Mutants of a minibinder against a Pseudovibrio GatB/YqeY domain-containing protein

The starting design was a helical minibinder of 67 residues, and it could not be placed reliably on its target, a GatB/YqeY domain-containing protein from Pseudovibrio. All structures and binding effects here were computed, not measured, and may be mistaken.

Target sequence (possibly a single domain): MLRDKISNALKAAQEDKSKRRAATLRLISAAIMDRDIAAREQGRDGLSDEELMTLLQTMLGQREQEGAHCEACGKIELAAQERDEADMIREFLPSQLSEYEMKLVCQTVVECVEARGLRDMGRCMAELKVRYPGQMDFAKASCLVKQMLRAPQ

Starting binder sequence: VDAANRARTERRLRELVLVMNLYLAGDPSGREDMPDMARRILNVDPDIAAPLLDEAFEEFRRELRRR

This is the structural model for those sequences.
């Protein structure tokens, strides 16, 4: 399903002569195929849709992190490329929560699991991943939850 | 080339090699776009990109001969 959406999008980008989009989609397709080969060596039939979403989230996080770094260093054109690629990857993920929404759901989960301290981080993160698969940068969410658990109450 | 720019360039180079492996192994019809595709994937200063791109192609050719 998700791999079919990506394959169709690459085909459309090639037909539209959209070179920048096609380059990003080919990179995504290459990453999927590399992971499919590794999965088949382990006796599986390739990546599941869940594993594909995890791969796309990894690729998205890399671009967001390096784009922010490029921008902080004044490398504005490199930062813009990272953002453009991140935007294309985001098309294949569920709707992303805003920063405000992410803070709200992190607080809600901390309250729902009755987390009291940093020893409860794993339960909080597991619950977030169950409720919001592919909808947030879980590295950022981890930082938010850690801050919430370090504060009294 | 500063350390942060080098690290990003090395990541982009690994990604380029990945795309090149799949192009040459599975879909030769994309070869005509390869120079433009490689430039977009690598996306660094042209003076830096040319020698890195040459290194990637030579490493790729070595890998093909090994397989």
């Amino acid at each position: 399903m998700l791999r079919d959406k990506i394959s169709n999008a690459l085909k459309a980008a090639q037909e539209d002569k959209s070179k920048r989009r096609a380059a990003t989609l080919r990179l995504i397709s290459a990453a999927i195929m590399d992971r499919d080969i590794a999965a088949r060596e382990q006796g599986r039939d390739g990546l599941s849709d869940e594993e594909l979403m995890t791969l796309l989230q990894t690729m998205l996080g890399q671009r967001e992190q390096e784009g922010a770094h490029c921008e902080a260093c004044g490398k504005i054109e490199l930062a813009a490329q990272e953002r453009d690629e991140a935007d294309m990857i985001r098309e294949f993920l569920p709707s992303q929560l805003s920063e405000y929404e992410m803070k709200l759901v992190c607080q809600t989960v901390v309250e729902c699991v009755e987390a009291r301290g940093l020893r409860d981080m794993g339960r909080c993160m597991a619950e977030l991943k169950v409720r919001y698969p592919g909808q947030m940068d879980f590295a950022k969410a981890s930082c938010l939850v850690k801050q919430m658990l370090r504060a009294p109450q | 080339v500063d350390a942060a720019n080098r690290a990003r360039t090395e990541r982009r180079l690994r990604e380029l090699v990945l795309v090149m492996n799949l192009y040459l192994a599975g879909d030769p019809s994309g070869r005509e776009d390869m120079p433009d595709m490689a430039r977009r994937i690598l996306n660094v200063d042209p003076d830096i990109a040319a020698p890195l791109l040459d290194e990637a192609f030579e490493e790729f050719r070595r890998e093909l001969r090994r397989r």

Each mutant was made from the working design, meaning the best binder up to that point, and compared with it. All mutations were in the binder.

1. For binding to the target, p.Leu18Ala + p.Val44Asp was predicted to be harmful. The pair trimmed a hydrophobic side chain in helix 1 and replaced another with a charge in helix 2. Neither this mutant nor the start had a dependable placement, so no contact could explain the decline. The start remained the working design.

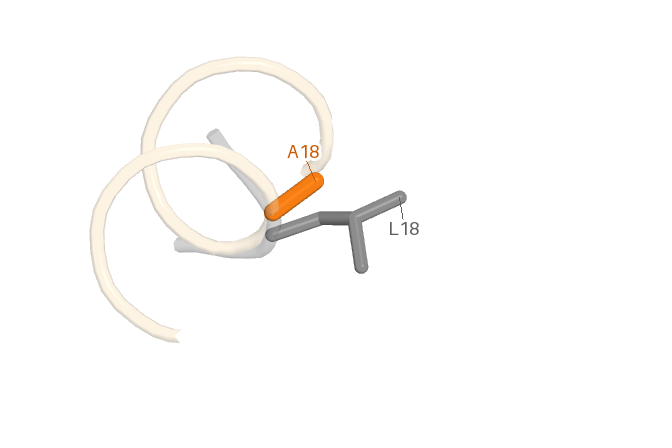
The p.Leu18Ala site, with the old binder overlaid on the new pose; close-ups show the old side chain in gray, the new in orange and target residues in blue, though none is near enough here. In every panel, a dashed line is a polar contact in that particular model; the text follows the consensus of the predictions, so the two can differ.

2. Introduced into the binder, p.Ser29Asp gave a predicted affinity that was roughly conserved. Helix 2 gained a negative charge in place of a small hydroxyl side chain, but the binder's position stayed uncertain. The mutation was not kept.

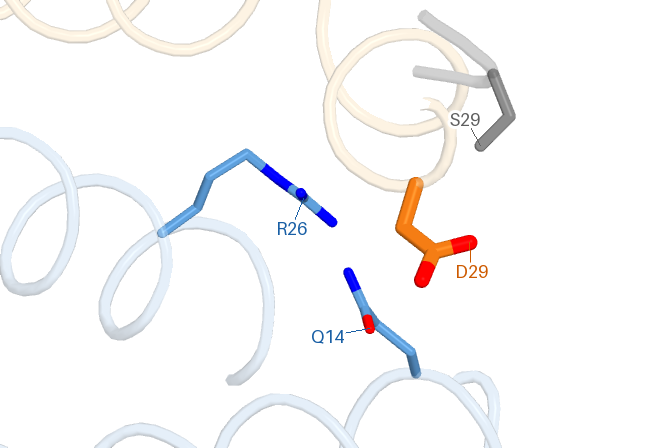
The p.Ser29Asp site with target Gln14 and Arg26, the old binder overlaid on the new pose.

3. With p.Arg8Ile, modelled affinity improved greatly over the working design. The binder now took up a well-defined position, with Ile8 of helix 1 resting against target Glu66. A compact nonpolar side chain may have fitted there better than a long, charged one, although the arginine had no reliable contacts for comparison. This mutant became the working design.

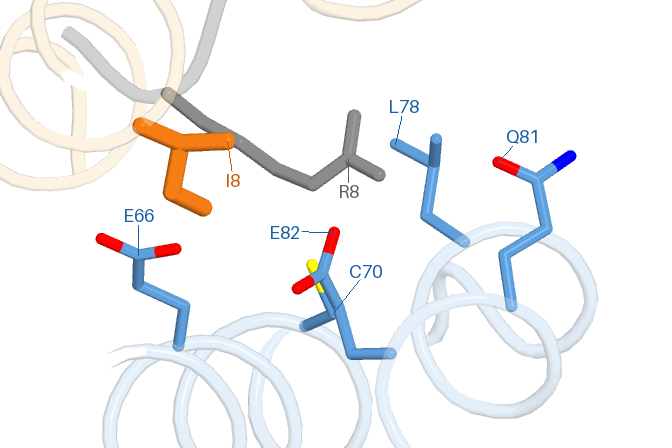
The p.Arg8Ile site among target Glu66, Cys70, Leu78, Gln81 and Glu82.

4. The computed consequence of p.Glu15Ile + p.Glu32Tyr for complex formation was a large loss. In helix 1, Glu15 had lain against target Leu27 and formed a salt bridge with target Arg63. In helix 2, Glu32 had paired with target Arg26. Neutral side chains could not reproduce either charge pairing, which plausibly explained why the mutant had no clear placement. Both mutations were dropped.

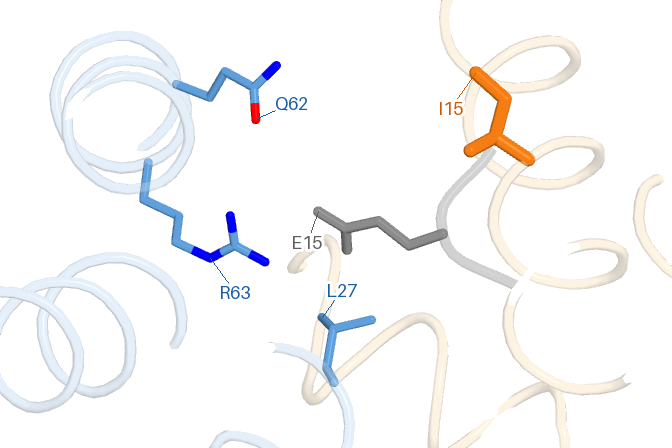
The p.Glu15Ile site with target Leu27, Gln62 and Arg63, the mutant overlaid on the earlier pose.

5. For target binding, p.Gly30Ala was predicted to be beneficial. Either residue at this helix 2 position only grazed target Arg26, and the contacts changed elsewhere. Binder Val19, Leu22 and Ala25 settled against target Leu27, Arg26 and Met33, respectively, while binder Asp27 and Glu32 lost their packing against target Met33 and Arg26. Alanine favors a helix more than glycine does, so it may have steadied helix 2 and helped seat helix 1. The mutation was carried forward.

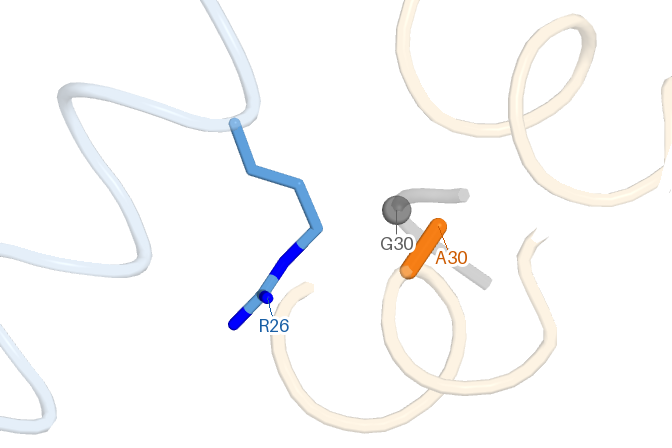
The p.Gly30Ala site beside target Arg26.

6. Introduced alone, p.Glu15Ile gave an expected affinity that was severely compromised. The binder again lacked a trustworthy placement, this time with its Glu32 intact. Isoleucine could in principle have covered target Leu27 but could not pair with target Arg63, suggesting that the charge was what mattered. The working design kept Glu15.

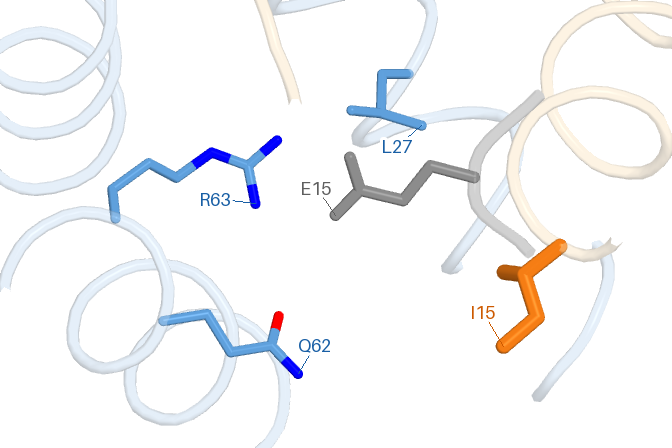
The p.Glu15Ile mutant superimposed on the earlier pose, near target Leu27, Gln62 and Arg63.

7. With p.Asn5Ala + p.Leu18Val, predicted affinity fell far below that of the working design. In helix 1, position 5 lost its hydrogen bond to target His69. Leu18 had covered target Ala30, Ala31 and Asp34, whereas the shorter valine reached only Asp34. The binder shifted: its N-terminal end gained contacts with target Cys70 and Lys75, but its Ile8, Arg12 and Val19 parted from target His69, Glu66 and Leu27, respectively. Either mutation could have been responsible, and neither was kept.

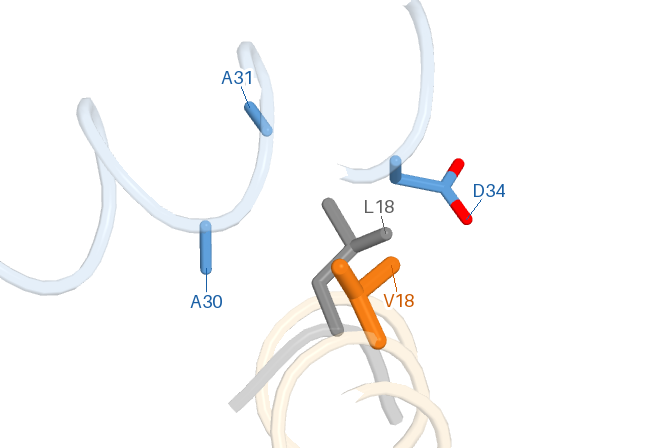
The p.Leu18Val site facing target Ala30, Ala31 and Asp34.

8. The modelled effect of p.Leu18Phe + p.Asp33Ser on complex formation was a large loss. Phe18 met the same target residues as leucine had. In helix 2, Asp33 had touched target Ala23 and formed a salt bridge with target Arg26, which serine merely brushed. The binder moved, losing its Leu22 packing and Ser29 hydrogen bond with that arginine, along with its Arg40 hydrogen bond to target Gln81. The missing charge was a likely cause, though the bulky ring may also have displaced the helix. The mutant was set aside.

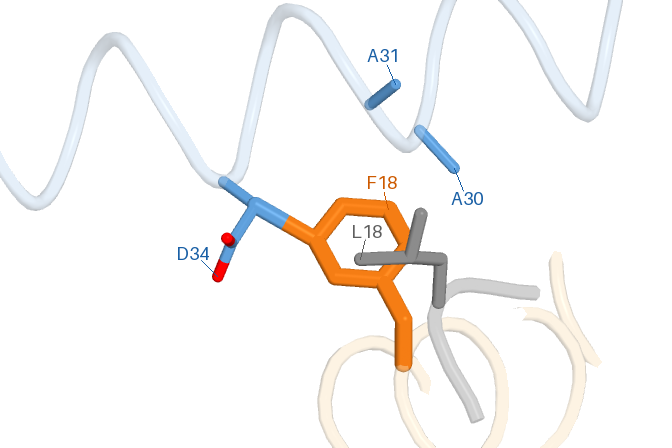
The p.Leu18Phe site facing target Ala30, Ala31 and Asp34.

9. For binding to the target, p.Glu15Arg was predicted to be very harmful. The charge reversal put a positive side chain where glutamate had paired with target Arg63, and no reliable placement remained. Repulsion may have contributed, but the isoleucine result suggested that losing the acid was enough. Glu15 stayed.

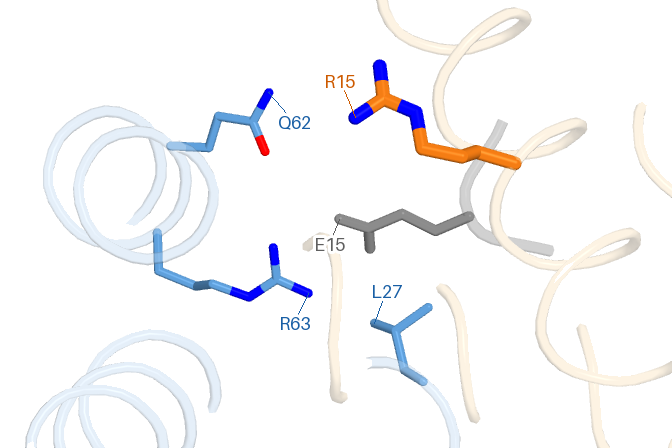
The p.Glu15Arg mutant superimposed on the earlier pose, near target Leu27, Gln62 and Arg63.

10. Introduced together, p.Leu18Val + p.Asn43Trp gave a computed affinity that was badly compromised. Val18 retained target Ala30 and Asp34 but lost Ala31. In helix 2, a backbone hydrogen bond between Asn43 and target Lys75 gave way to tryptophan packing against target Glu77, Leu78 and Gln81. The binder shifted, gaining contacts through Asn5 and Arg11 but losing the same Ile8, Arg12 and Val19 contacts as mutant 7. That resemblance pointed to the shared valine without isolating it. Neither mutation was retained.

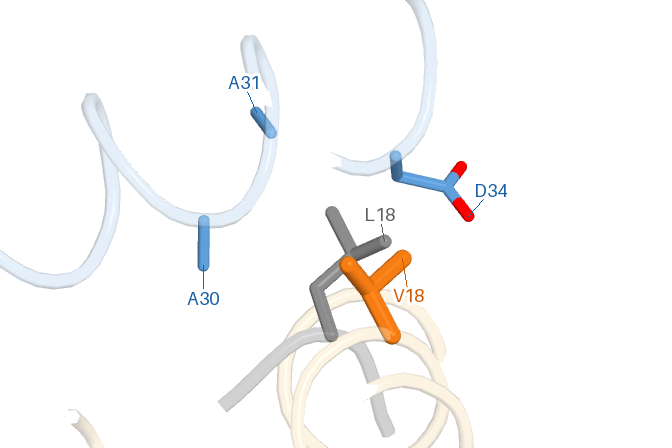
The p.Leu18Val site in this mutant, with target Ala30, Ala31 and Asp34.

11. With p.Arg11Asp + p.Asp27Lys, expected affinity was greatly diminished versus the working design. Arg11 in helix 1 had leaned on target Gln62 and formed a salt bridge with target Glu66, despite lying near the positive target Arg63. Asp27, in the binder's loop, had only skimmed target Arg26. Neither replacement held a steady contact, and the shifted binder lost its Ser29 hydrogen bond to that arginine. The richer contacts of Arg11 made it the likelier source of the loss. The pair was dropped.

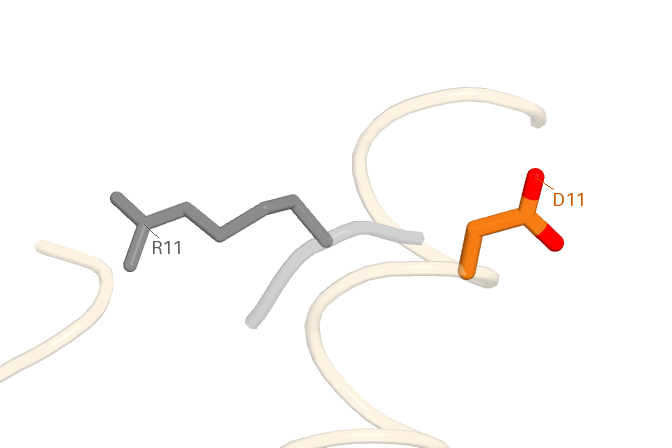
The p.Arg11Asp site, the old binder overlaid on the new pose, with no target residue near enough to draw.

12. The predicted consequence of p.Leu22Pro for complex formation was a large loss. Leu22 had lain across target Arg26 and Ala30, and the mutant could not be positioned with confidence. Proline lacks the backbone hydrogen that a helix uses for bonding, so it probably distorted helix 1 as well as removing that packing. Leu22 was retained.

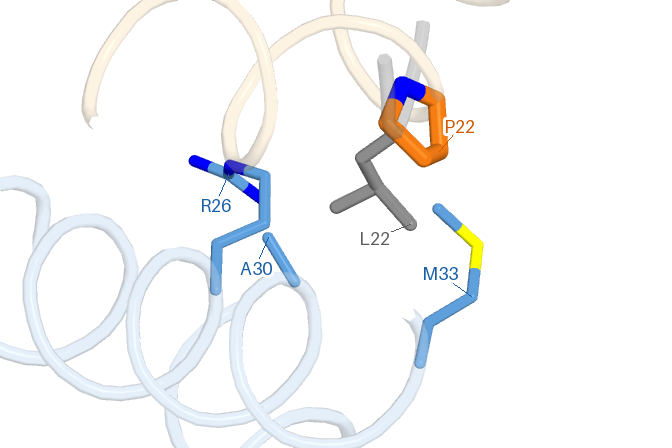
The p.Leu22Pro mutant overlaid on the earlier pose, with target Arg26, Ala30 and Met33.

13. For target binding, p.Val1Ser + p.Ser29Asp was computed to be beneficial. Ser1 lightly touched target His69, where valine had made no lasting contact. Ser29 had hydrogen-bonded to target Arg26; Asp29 instead lay against it and hydrogen-bonded to target Gln14. Binder Leu22 also reached target Met33, and binder Arg40 traded its hydrogen bond to target Gln81 for packing. An acid plausibly suited the surroundings of Arg26, perhaps only once the binder was seated, since it had made no difference in mutant 2. A contribution from Ser1 could not be excluded. Both mutations entered the working design.

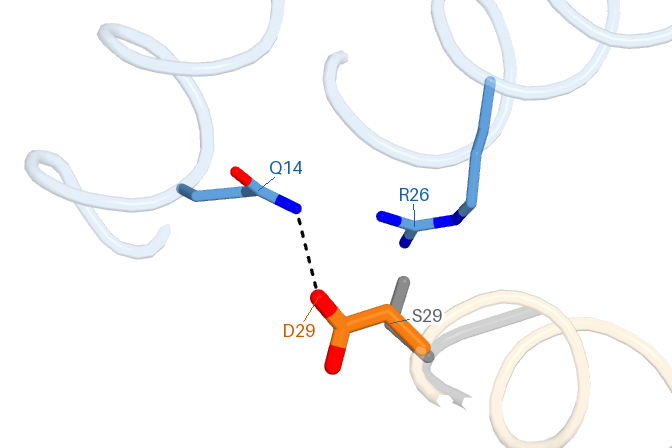
The p.Ser29Asp site with target Gln14 and Arg26.

14. Introduced into helix 1, p.Val17Thr + p.Asn21Arg left the predicted affinity about the same. Position 17 had no steady target contact either way. Asn21 had grazed target Met33, whereas Arg21 formed a salt bridge with target Asp34, and binder Asn43 gained a backbone hydrogen bond to target Lys75. The cost of ordering and desolvating the arginine may have offset these additions. The mutant was not adopted.

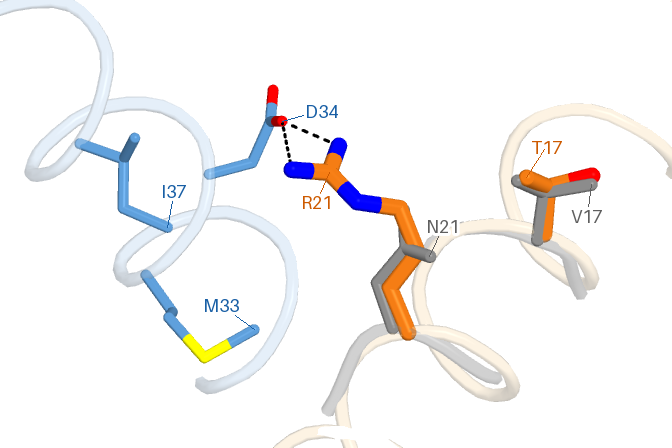
The p.Val17Thr + p.Asn21Arg sites with target Met33, Asp34 and Ile37.

15. With p.Ala7Asp + p.Ile8Ala, modelled affinity stayed close to that of the working design. Ile8 had rested against target Glu66 and His69, while Ala7 had no steady contact. Both replacements only brushed Glu66. Unless Asp7 compensated, the isoleucine packing was dispensable here, suggesting that mutant 3 had gained mainly by shedding arginine. The working design was unchanged.

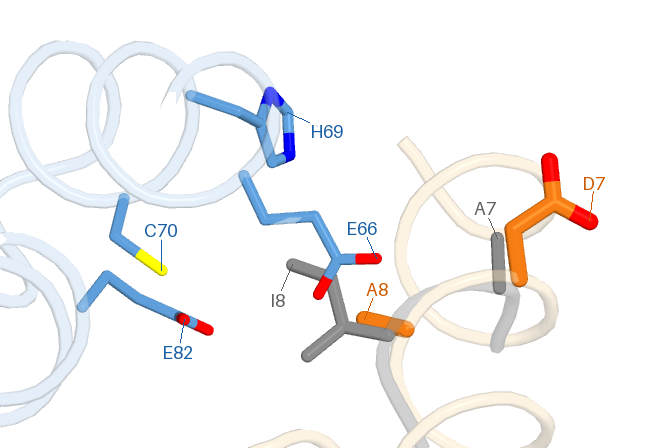
The p.Ala7Asp + p.Ile8Ala sites with target Glu66, His69, Cys70 and Glu82.

16. For complex formation, p.Ala25Leu was predicted to make essentially no difference. Both side chains at this helix 1 position sat against target Met33, so alanine apparently supplied enough nonpolar contact. The mutation was not kept.

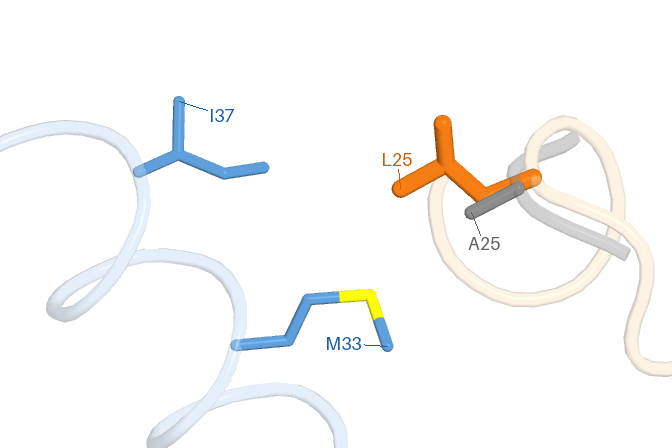
The p.Ala25Leu site beside target Met33 and Ile37.

The best design overall was mutant 13, which carried p.Val1Ser + p.Arg8Ile + p.Ser29Asp + p.Gly30Ala. It had a confidently modelled interface and was predicted to bind far better than the start.

Final binder sequence: SDAANRAITERRLRELVLVMNLYLAGDPDAREDMPDMARRILNVDPDIAAPLLDEAFEEFRRELRRR

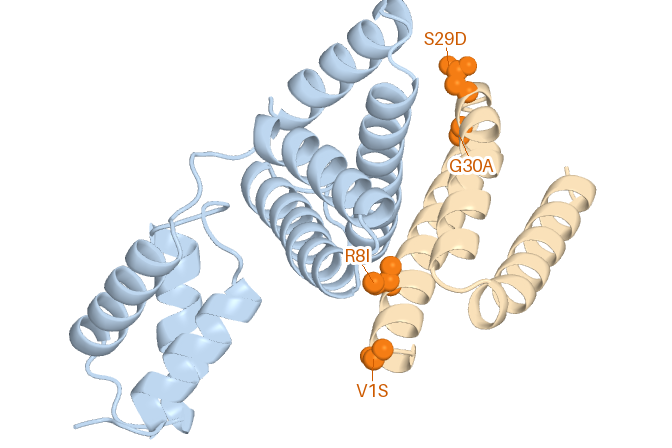
The whole final complex, with the target in pale blue, the binder in pale orange and the side chains that differ from the start as orange spheres.

The predictions favored a binder whose helix 1 combined matched charges with a nonpolar strip. Glu15, opposite target Arg63, had the clearest support, while binder Arg11 and Arg12 faced the target's acidic Glu66, Glu82 and Glu85. Binder Leu18, Val19, Leu22 and Ala25 covered the target helix from Arg26 to Asp34. Position 8 did well with isoleucine in place of arginine and tolerated alanine alongside Asp7. In helix 2, the predictions favored Ala30 over glycine, with the acids Asp29 and Asp33 around target Arg26; farther along, binder Arg40 paired with target Glu85. They argued against removing the acid at 15 or placing proline at 22 and, on the evidence of paired mutations only, against resizing Leu18, reversing the charge of Arg11 or neutralizing Asp33. Extra bulk at 25 or an added salt bridge at 21 brought no evident predicted gain.